# Substitutions in a nanobody against a TfoX N-terminal domain-containing protein

The target was a TfoX N-terminal domain-containing protein from Pseudomonadota.

Target sequence: MAKPFSLPIKFRIGRNMITAVSEYAKLVIQFAEMEDTKPGQMFGKSCLKVNGKAFVSQHRDWLVFKLSGEHHSKALRLDGAELWDPSGRGRPMKEWVAVPAMAHKHFSSLAQASYEYVAAGA

Starting nanobody, numbered sequentially along the chain: QLQLVESGGGLVQAGGSLRLSCTASGSANVMGWFRQGPGKEREFVAVIRVRSGGTYYVDSVKGRFTISRDNAKNTLYLQMNSLKSEDTAVYYCAAMVRTADDSYSYWGKGTRVTVSS

Modelled complex:
Amino acid sequence: MAKPFSLPIKFRIGRNMITAVSEYAKLVIQFAEMEDTKPGQMFGKSCLKVNGKAFVSQHRDWLVFKLSGEHHSKALRLDGAELWDPSGRGRPMKEWVAVPAMAHKHFSSLAQASYEYVAAGA
Amino acid sequence: QLQLVESGGGLVQAGGSLRLSCTASGSANVMGWFRQGPGKEREFVAVIRVRSGGTYYVDSVKGRFTISRDNAKNTLYLQMNSLKSEDTAVYYCAAMVRTADDSYSYWGKGTRVTVSS
Repeated sequence: MAKPFSLPIKFRIGRNMITAVSEYAKLVIQFAEMEDTKPGQMFGKSCLKVNGKAFVSQHRDWLVFKLSGEHHSKALRLDGAELWDPSGRGRPMKEWVAVPAMAHKHFSSLAQASYEYVAAGA
Repeated sequence: QLQLVESGGGLVQAGGSLRLSCTASGSANVMGWFRQGPGKEREFVAVIRVRSGGTYYVDSVKGRFTISRDNAKNTLYLQMNSLKSEDTAVYYCAAMVRTADDSYSYWGKGTRVTVSS
């Protein structure tokens, strides 16, 4: 089967931008198949909720994950990660880890861990 | 690898209707629409679970927008009725494909909708 000449596929496919906003939108789609989740708002910021409780939020160039135990420790060791201080007044929330968009390859697994943690505590 | 191509955007008067289409090069587990208005973050609009047909909408469009899918054509639709100026945005088609160990998301390049008063 002969194909006509066309522009390279990489030119068309490589258009996705890596930002916290674009990565958050991917998580919305990922969790849309879970009937106990829905998008919402927390502190005026977009978030995903399970059974009404937020487990991931998007803030500036971060995705922010509610985590505990080993997942929390591992997330905090990622480059640029820190405890989330949504007000900026030096009062970080202990369970919420803000992870920069450059660590996007970890976001799907971190979101799954956050979902499991928050769902279990409901 | 899934490719998504949107169409149907354009200029429409407030109160009018428009139907967006998104043709997919293959199957997905979830498909949906997102939008980004001027000066705003990209927001969720609607999703459909491909196998079950289950749908979910953001509250601001519920009752006005309808997501649907033609399985034979691998085409996702968004019927937009009673359009308002705040619906002005670039609308993006999105899809998720789940494998045994991973999930992959794919995005179209978007189609612009402008609602004039």

All structures and binding effects described here were predicted by computation, and none was measured.

## 1. Val30Leu/Tyr56Glu

In the starting nanobody, the first working design, Val30 grazed target Ile29 and Ala32, while Tyr56 rested against target Lys38. Val30Leu/Tyr56Glu was predicted to diminish binding, and no reliable complex emerged. Glutamate may have been a poor replacement for a ring lying along the lysine, although either substitution could have been responsible.

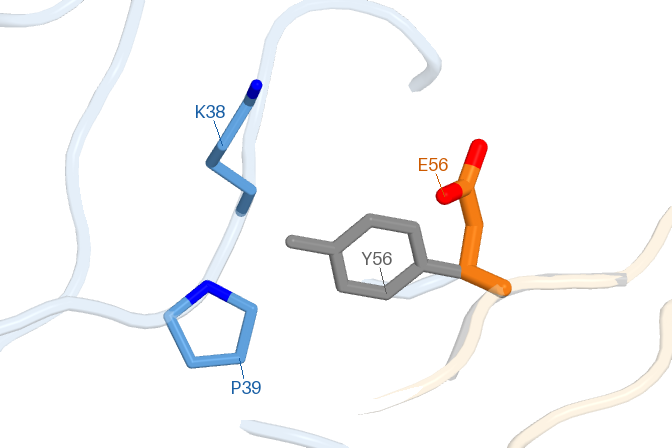
Tyr56Glu overlaid on the earlier pose, with the old side chain gray, the new one orange, and target Lys38 and Pro39 blue. These views use one predicted model apiece and draw its polar contacts as dashes; only those that persist from model to model count as bonds in the text.

## 2. Met96Leu/Arg98Glu

Met96Leu/Arg98Glu altered a methionine that contacted target Ile29 and an arginine that formed a salt bridge with target Glu33. The variant was predicted to bind worse and could not be placed with confidence. Repulsion between the two glutamates was a plausible cause, though the leucine's effect was not isolated.

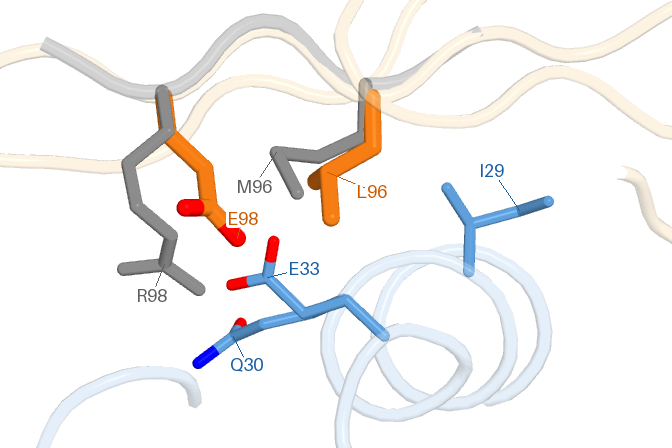
Met96Leu/Arg98Glu overlaid on the earlier pose, with target Ile29, Gln30 and Glu33.

## 3. Arg98His

Arg98His changed only the residue paired with target Glu33. It was predicted to diminish binding, and the nanobody's position became uncertain. Histidine, shorter and mostly uncharged at neutral pH, probably could not sustain the salt bridge.

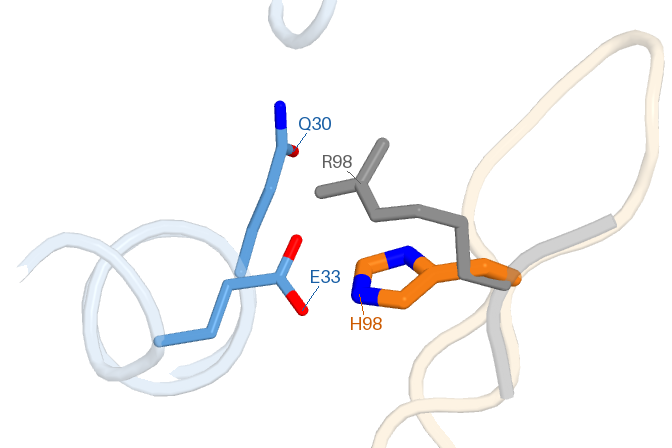
Arg98His overlaid on the earlier pose, beside target Gln30 and Glu33.

## 4. Met96Phe/Ser105Ala

Met96Phe/Ser105Ala replaced residues lying against target Ile29 and Lys26, respectively. This variant was predicted to bind worse. Without a dependable model of the complex, the effect of the rigid ring could not be separated from that of removing the serine hydroxyl.

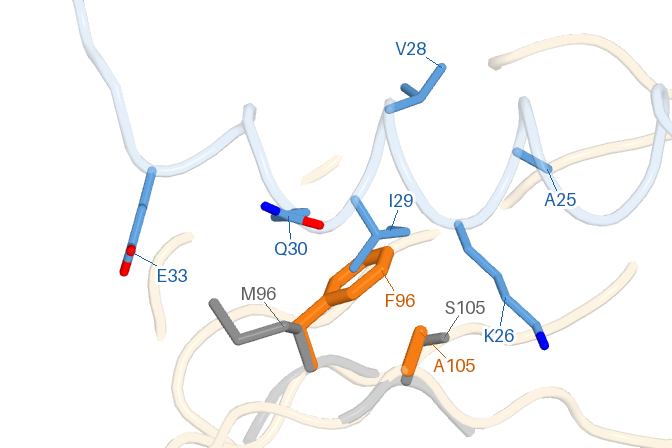
Met96Phe/Ser105Ala overlaid on the earlier pose, with target residues including Lys26, Ile29 and Gln30.

## 5. Gly32Phe/Arg49Tyr

Nanobody Gly32 had no persistent target contact, whereas Arg49 hydrogen-bonded to the backbone of target Ala32 and leaned on target Glu33. Gly32Phe/Arg49Tyr was predicted to diminish binding and left the binding mode unresolved. Crowding at the former glycine, loss of the arginine's hydrogen bond, or both may have contributed.

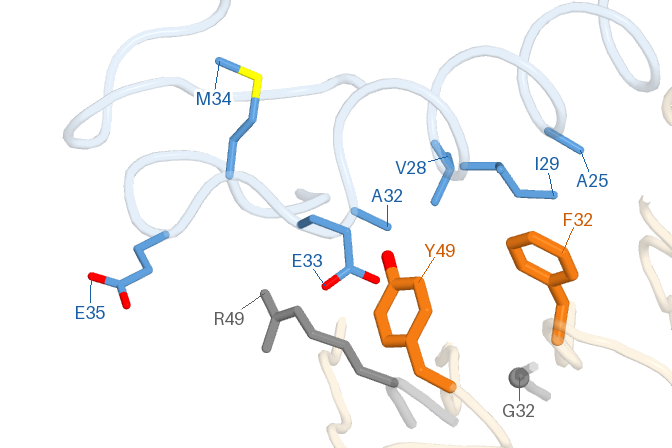
Gly32Phe/Arg49Tyr, with target residues including Val28, Ile29, Ala32 and Glu33.

## 6. Gly32Trp

Gly32Trp put the largest side chain at a position that had made no steady contact with the target. The nanobody was predicted to bind worse, with no well-defined placement. The site may have lacked room for an indole ring.

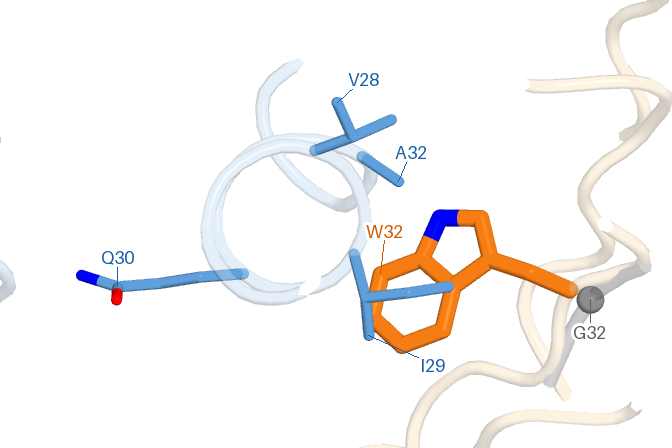
Gly32Trp overlaid on the earlier pose, near target Val28, Ile29, Gln30 and Ala32.

## 7. Gly32Tyr/Met96Trp

Gly32Tyr/Met96Trp introduced rings at the same glycine and at the methionine touching target Ile29. The pair was predicted to diminish binding greatly, and no trustworthy complex resulted. Two bulky groups facing one target helix may have prevented close approach, though their separate costs were unknown.

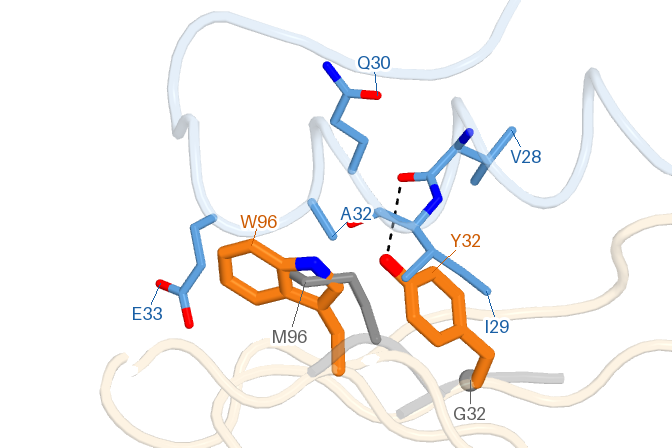
Gly32Tyr/Met96Trp, with target Val28, Ile29, Gln30, Ala32 and Glu33.

## 8. Ser103Arg

Nanobody Ser103 only brushed target Gln30. Ser103Arg was predicted to boost binding greatly, and this variant became the working design. The arginine lay against target Gln30 and hydrogen-bonded to target Gln112. The nanobody also shifted, bringing its Val30, Glu41 and Arg49 against target Ala32, Val21 and Glu35, respectively, while its Ser105 left target Lys26. The gain probably reflected both the reach of a long hydrogen-bond donor and this wider resettling.

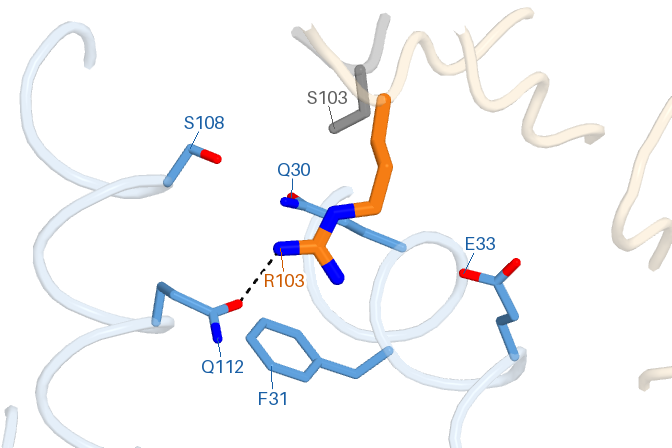
Ser103Arg, with target residues including Gln30, Glu33 and Gln112.

## 9. Arg49Ile

Arg49Ile removed a side chain that hydrogen-bonded to the backbone of target Ala32 and contacted target Glu33 and Glu35. The variant was predicted to bind far worse than the new working design and could not be positioned reliably. Isoleucine offers neither a side-chain donor nor a positive charge, both of which seemed suited to this acidic helix end.

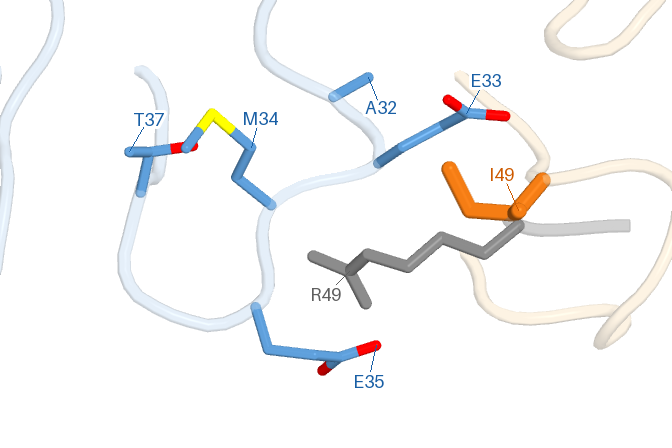
Arg49Ile, with target residues including Ala32, Glu33 and Glu35.

## 10. Arg103Val

Arg103Val exchanged the arginine contacting target Gln30 and Gln112 for a short, branched residue. It was predicted to diminish binding sharply. The nanobody moved, and the valine made no lasting target contact, presumably because it lacked the length and polarity to engage the glutamines.

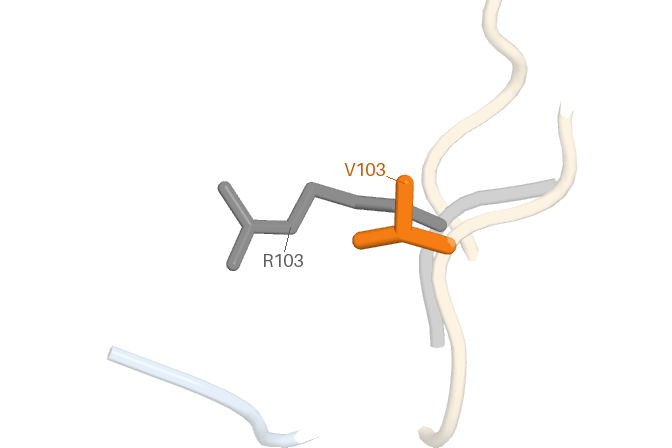
Arg103Val, with the previous nanobody overlaid on the new pose and no target residue near enough to draw.

## 11. Asn29Asp

Asn29Asp placed a negative charge on a nanobody residue that lightly touched target Glu33. This variant was predicted to bind worse. The aspartate had no stable target contact, and nanobody Arg98 lost its packing against target Glu33. An added carboxylate may have been unfavorable so near the glutamate.

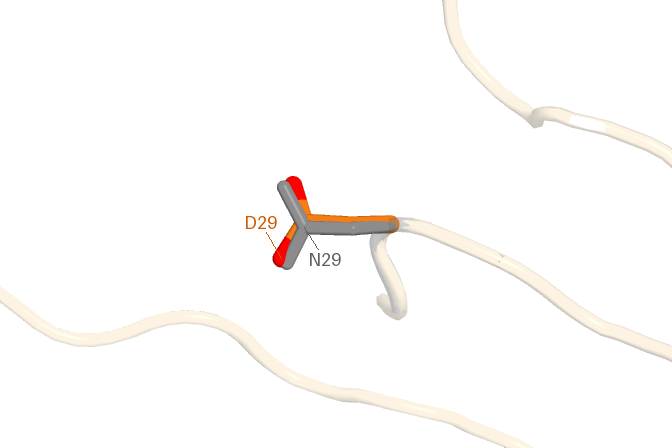
Asn29Asp, with the previous nanobody overlaid on the new pose and no target residue in drawing range.

## 12. Tyr56Arg

In the working design, Tyr56 lay against target Lys38 and Pro39 and hydrogen-bonded to the proline's backbone. Tyr56Arg was predicted to diminish binding. The arginine kept the lysine contact and formed backbone hydrogen bonds with target Glu35 and Thr37, but no longer engaged the proline. Nanobody Arg49 meanwhile traded packing against target Glu35 for target Ala32. The new bonds apparently did not compensate for the ring's fit against proline.

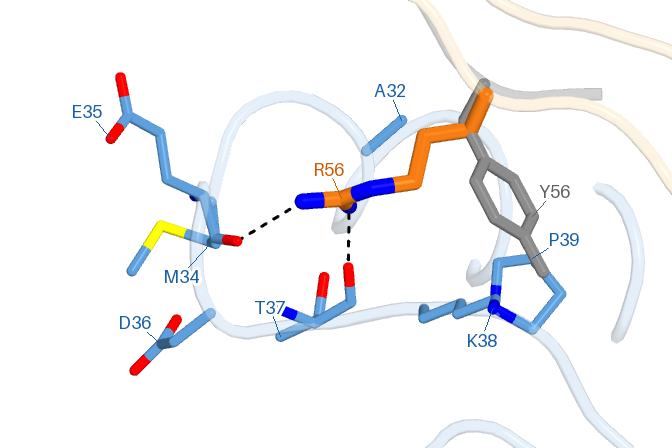
Tyr56Arg, with target residues including Glu35, Thr37, Lys38 and Pro39.

## 13. Val47Met/Arg98Tyr

Nanobody Val47 contacted target Ala32, and nanobody Arg98 both packed against and formed a salt bridge with target Glu33. With Val47Met/Arg98Tyr, the design was predicted to bind much worse and had no convincing pose. Loss of the charge pair was a likely factor, although the longer methionine might also have interfered.

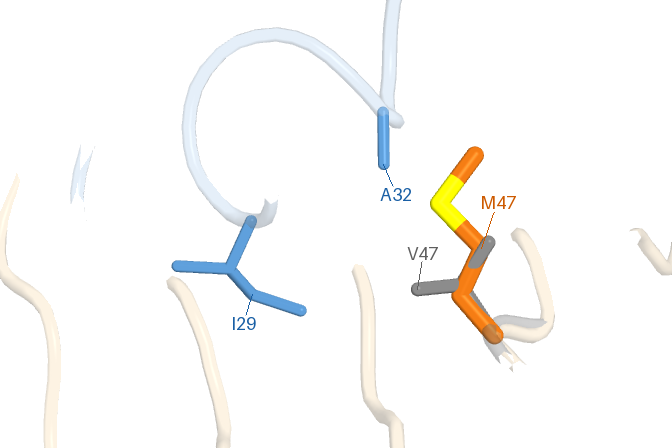
Val47Met overlaid on the earlier pose, beside target Ile29 and Ala32.

## 14. Ala95Tyr

Ala95Tyr enlarged a residue in marginal contact with target Ile29. It was predicted to diminish binding. The tyrosine still only skimmed that residue, while nanobody Arg98 lost packing against target Glu33 and nanobody Arg103 lost its hydrogen bond to target Gln112. The bulk may have disturbed the loop carrying both arginines.

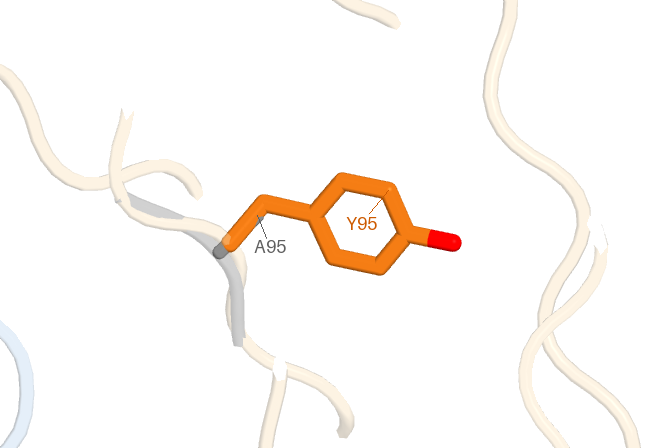
Ala95Tyr, with the previous nanobody overlaid on the new pose and no target residue close enough to show.

## 15. Arg98Gly

Arg98Gly deleted the side chain that lay against target Glu33 and paired with its charge. The variant was predicted to bind far worse, and its placement was unreliable. Losing the salt bridge probably mattered, perhaps along with greater loop flexibility.

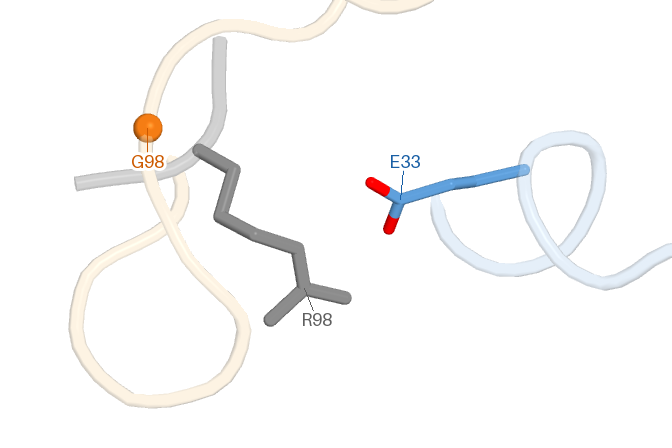
Arg98Gly overlaid on the earlier pose, next to target Glu33.

## 16. Arg103Tyr

Arg103Tyr put an aromatic ring where arginine had touched target Gln30 and hydrogen-bonded to target Gln112. It was predicted to diminish binding. In a shifted pose, tyrosine retained only the first of these contacts, and nanobody Ala94 and Arg98 lost packing against target Ile29 and Glu33, respectively. The ring seemed to supply arginine's bulk without supporting the same orientation.

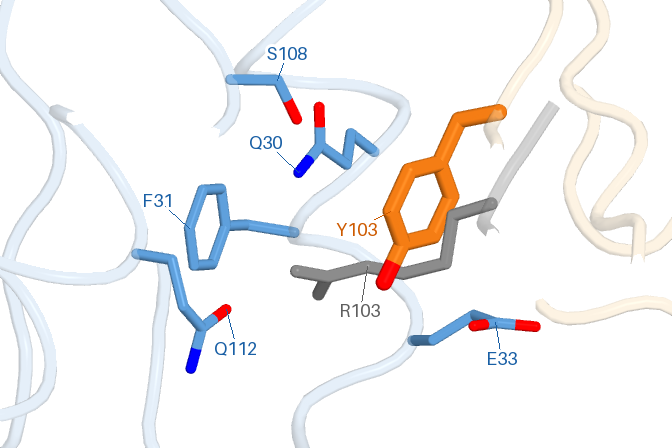
Arg103Tyr, with target residues including Gln30, Glu33 and Gln112.

## 17. Met96Phe/Tyr104Ser

Met96Phe/Tyr104Ser replaced a methionine contacting target Ile29, Gln30 and Glu33 and a tyrosine with no consistent target contact. The variant was predicted to bind better and became the working design. Phe96 packed against target Ile29 and Gln30, while Ser104 made no steady contact. Nanobody Arg103 lost its contacts with target Gln30 and Gln112, suggesting that these were dispensable here.

A flat hydrophobic ring may have suited the helix surface, but neither substitution was tested alone. Met96Phe had also appeared in variant 4, which was predicted to bind worse, so the partner substitution or the background probably mattered. The contacts alone did not explain the gain.

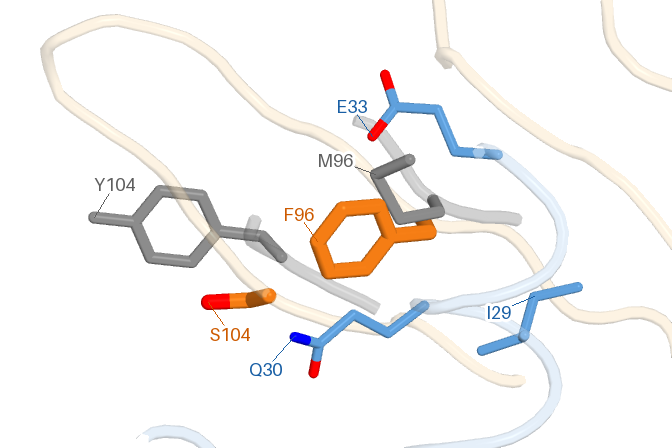
Met96Phe/Tyr104Ser, with target Ile29, Gln30 and Glu33.

## What the predictions favored

The best design overall carried Met96Phe/Ser103Arg/Tyr104Ser and was predicted to bind far better than the starting nanobody, with a confidently modelled interface.

Final sequence: QLQLVESGGGLVQAGGSLRLSCTASGSANVMGWFRQGPGKEREFVAVIRVRSGGTYYVDSVKGRFTISRDNAKNTLYLQMNSLKSEDTAVYYCAAFVRTADDRSSYWGKGTRVTVSS

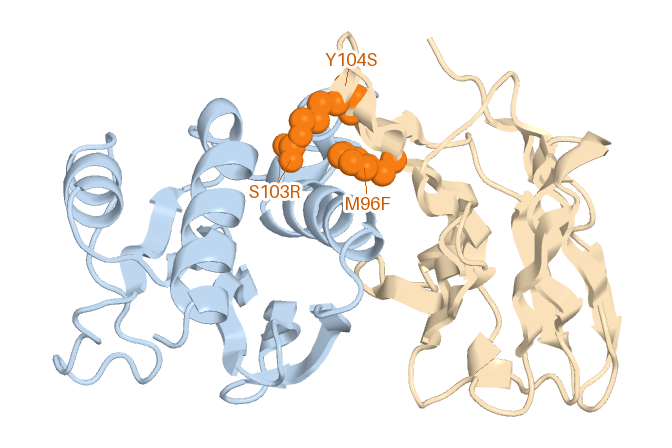
The final complex, with the target pale blue, the nanobody pale orange and the side chains differing from the start as orange spheres.

The predictions favored a largely hydrophobic face against the target helix bearing Ala25, Val28, Ile29 and Ala32. Nanobody Val30, Phe34, Phe44, Val47, Ala94, Phe96 and Trp107 supplied it, although several were never varied. Alongside, tyrosine at nanobody position 56 was preferred to arginine against target Lys38 and Pro39.

At the acidic end of the helix, the models favored positive charges and hydrogen-bond donors: nanobody Arg98 for the salt bridge to target Glu33, neutral Asn29 for a hydrogen bond to that glutamate, and Arg49 for the backbone of target Ala32 and contact with target Glu35. Arginine was also preferred to serine, valine and tyrosine at nanobody position 103, even though its direct contacts did not persist in the final model.

The predictions argued against replacing any of these three arginines or bringing negative charge near target Glu33. They also disfavored aromatic bulk at nanobody positions 32 and 95, where glycine and alanine remained the preferred residues.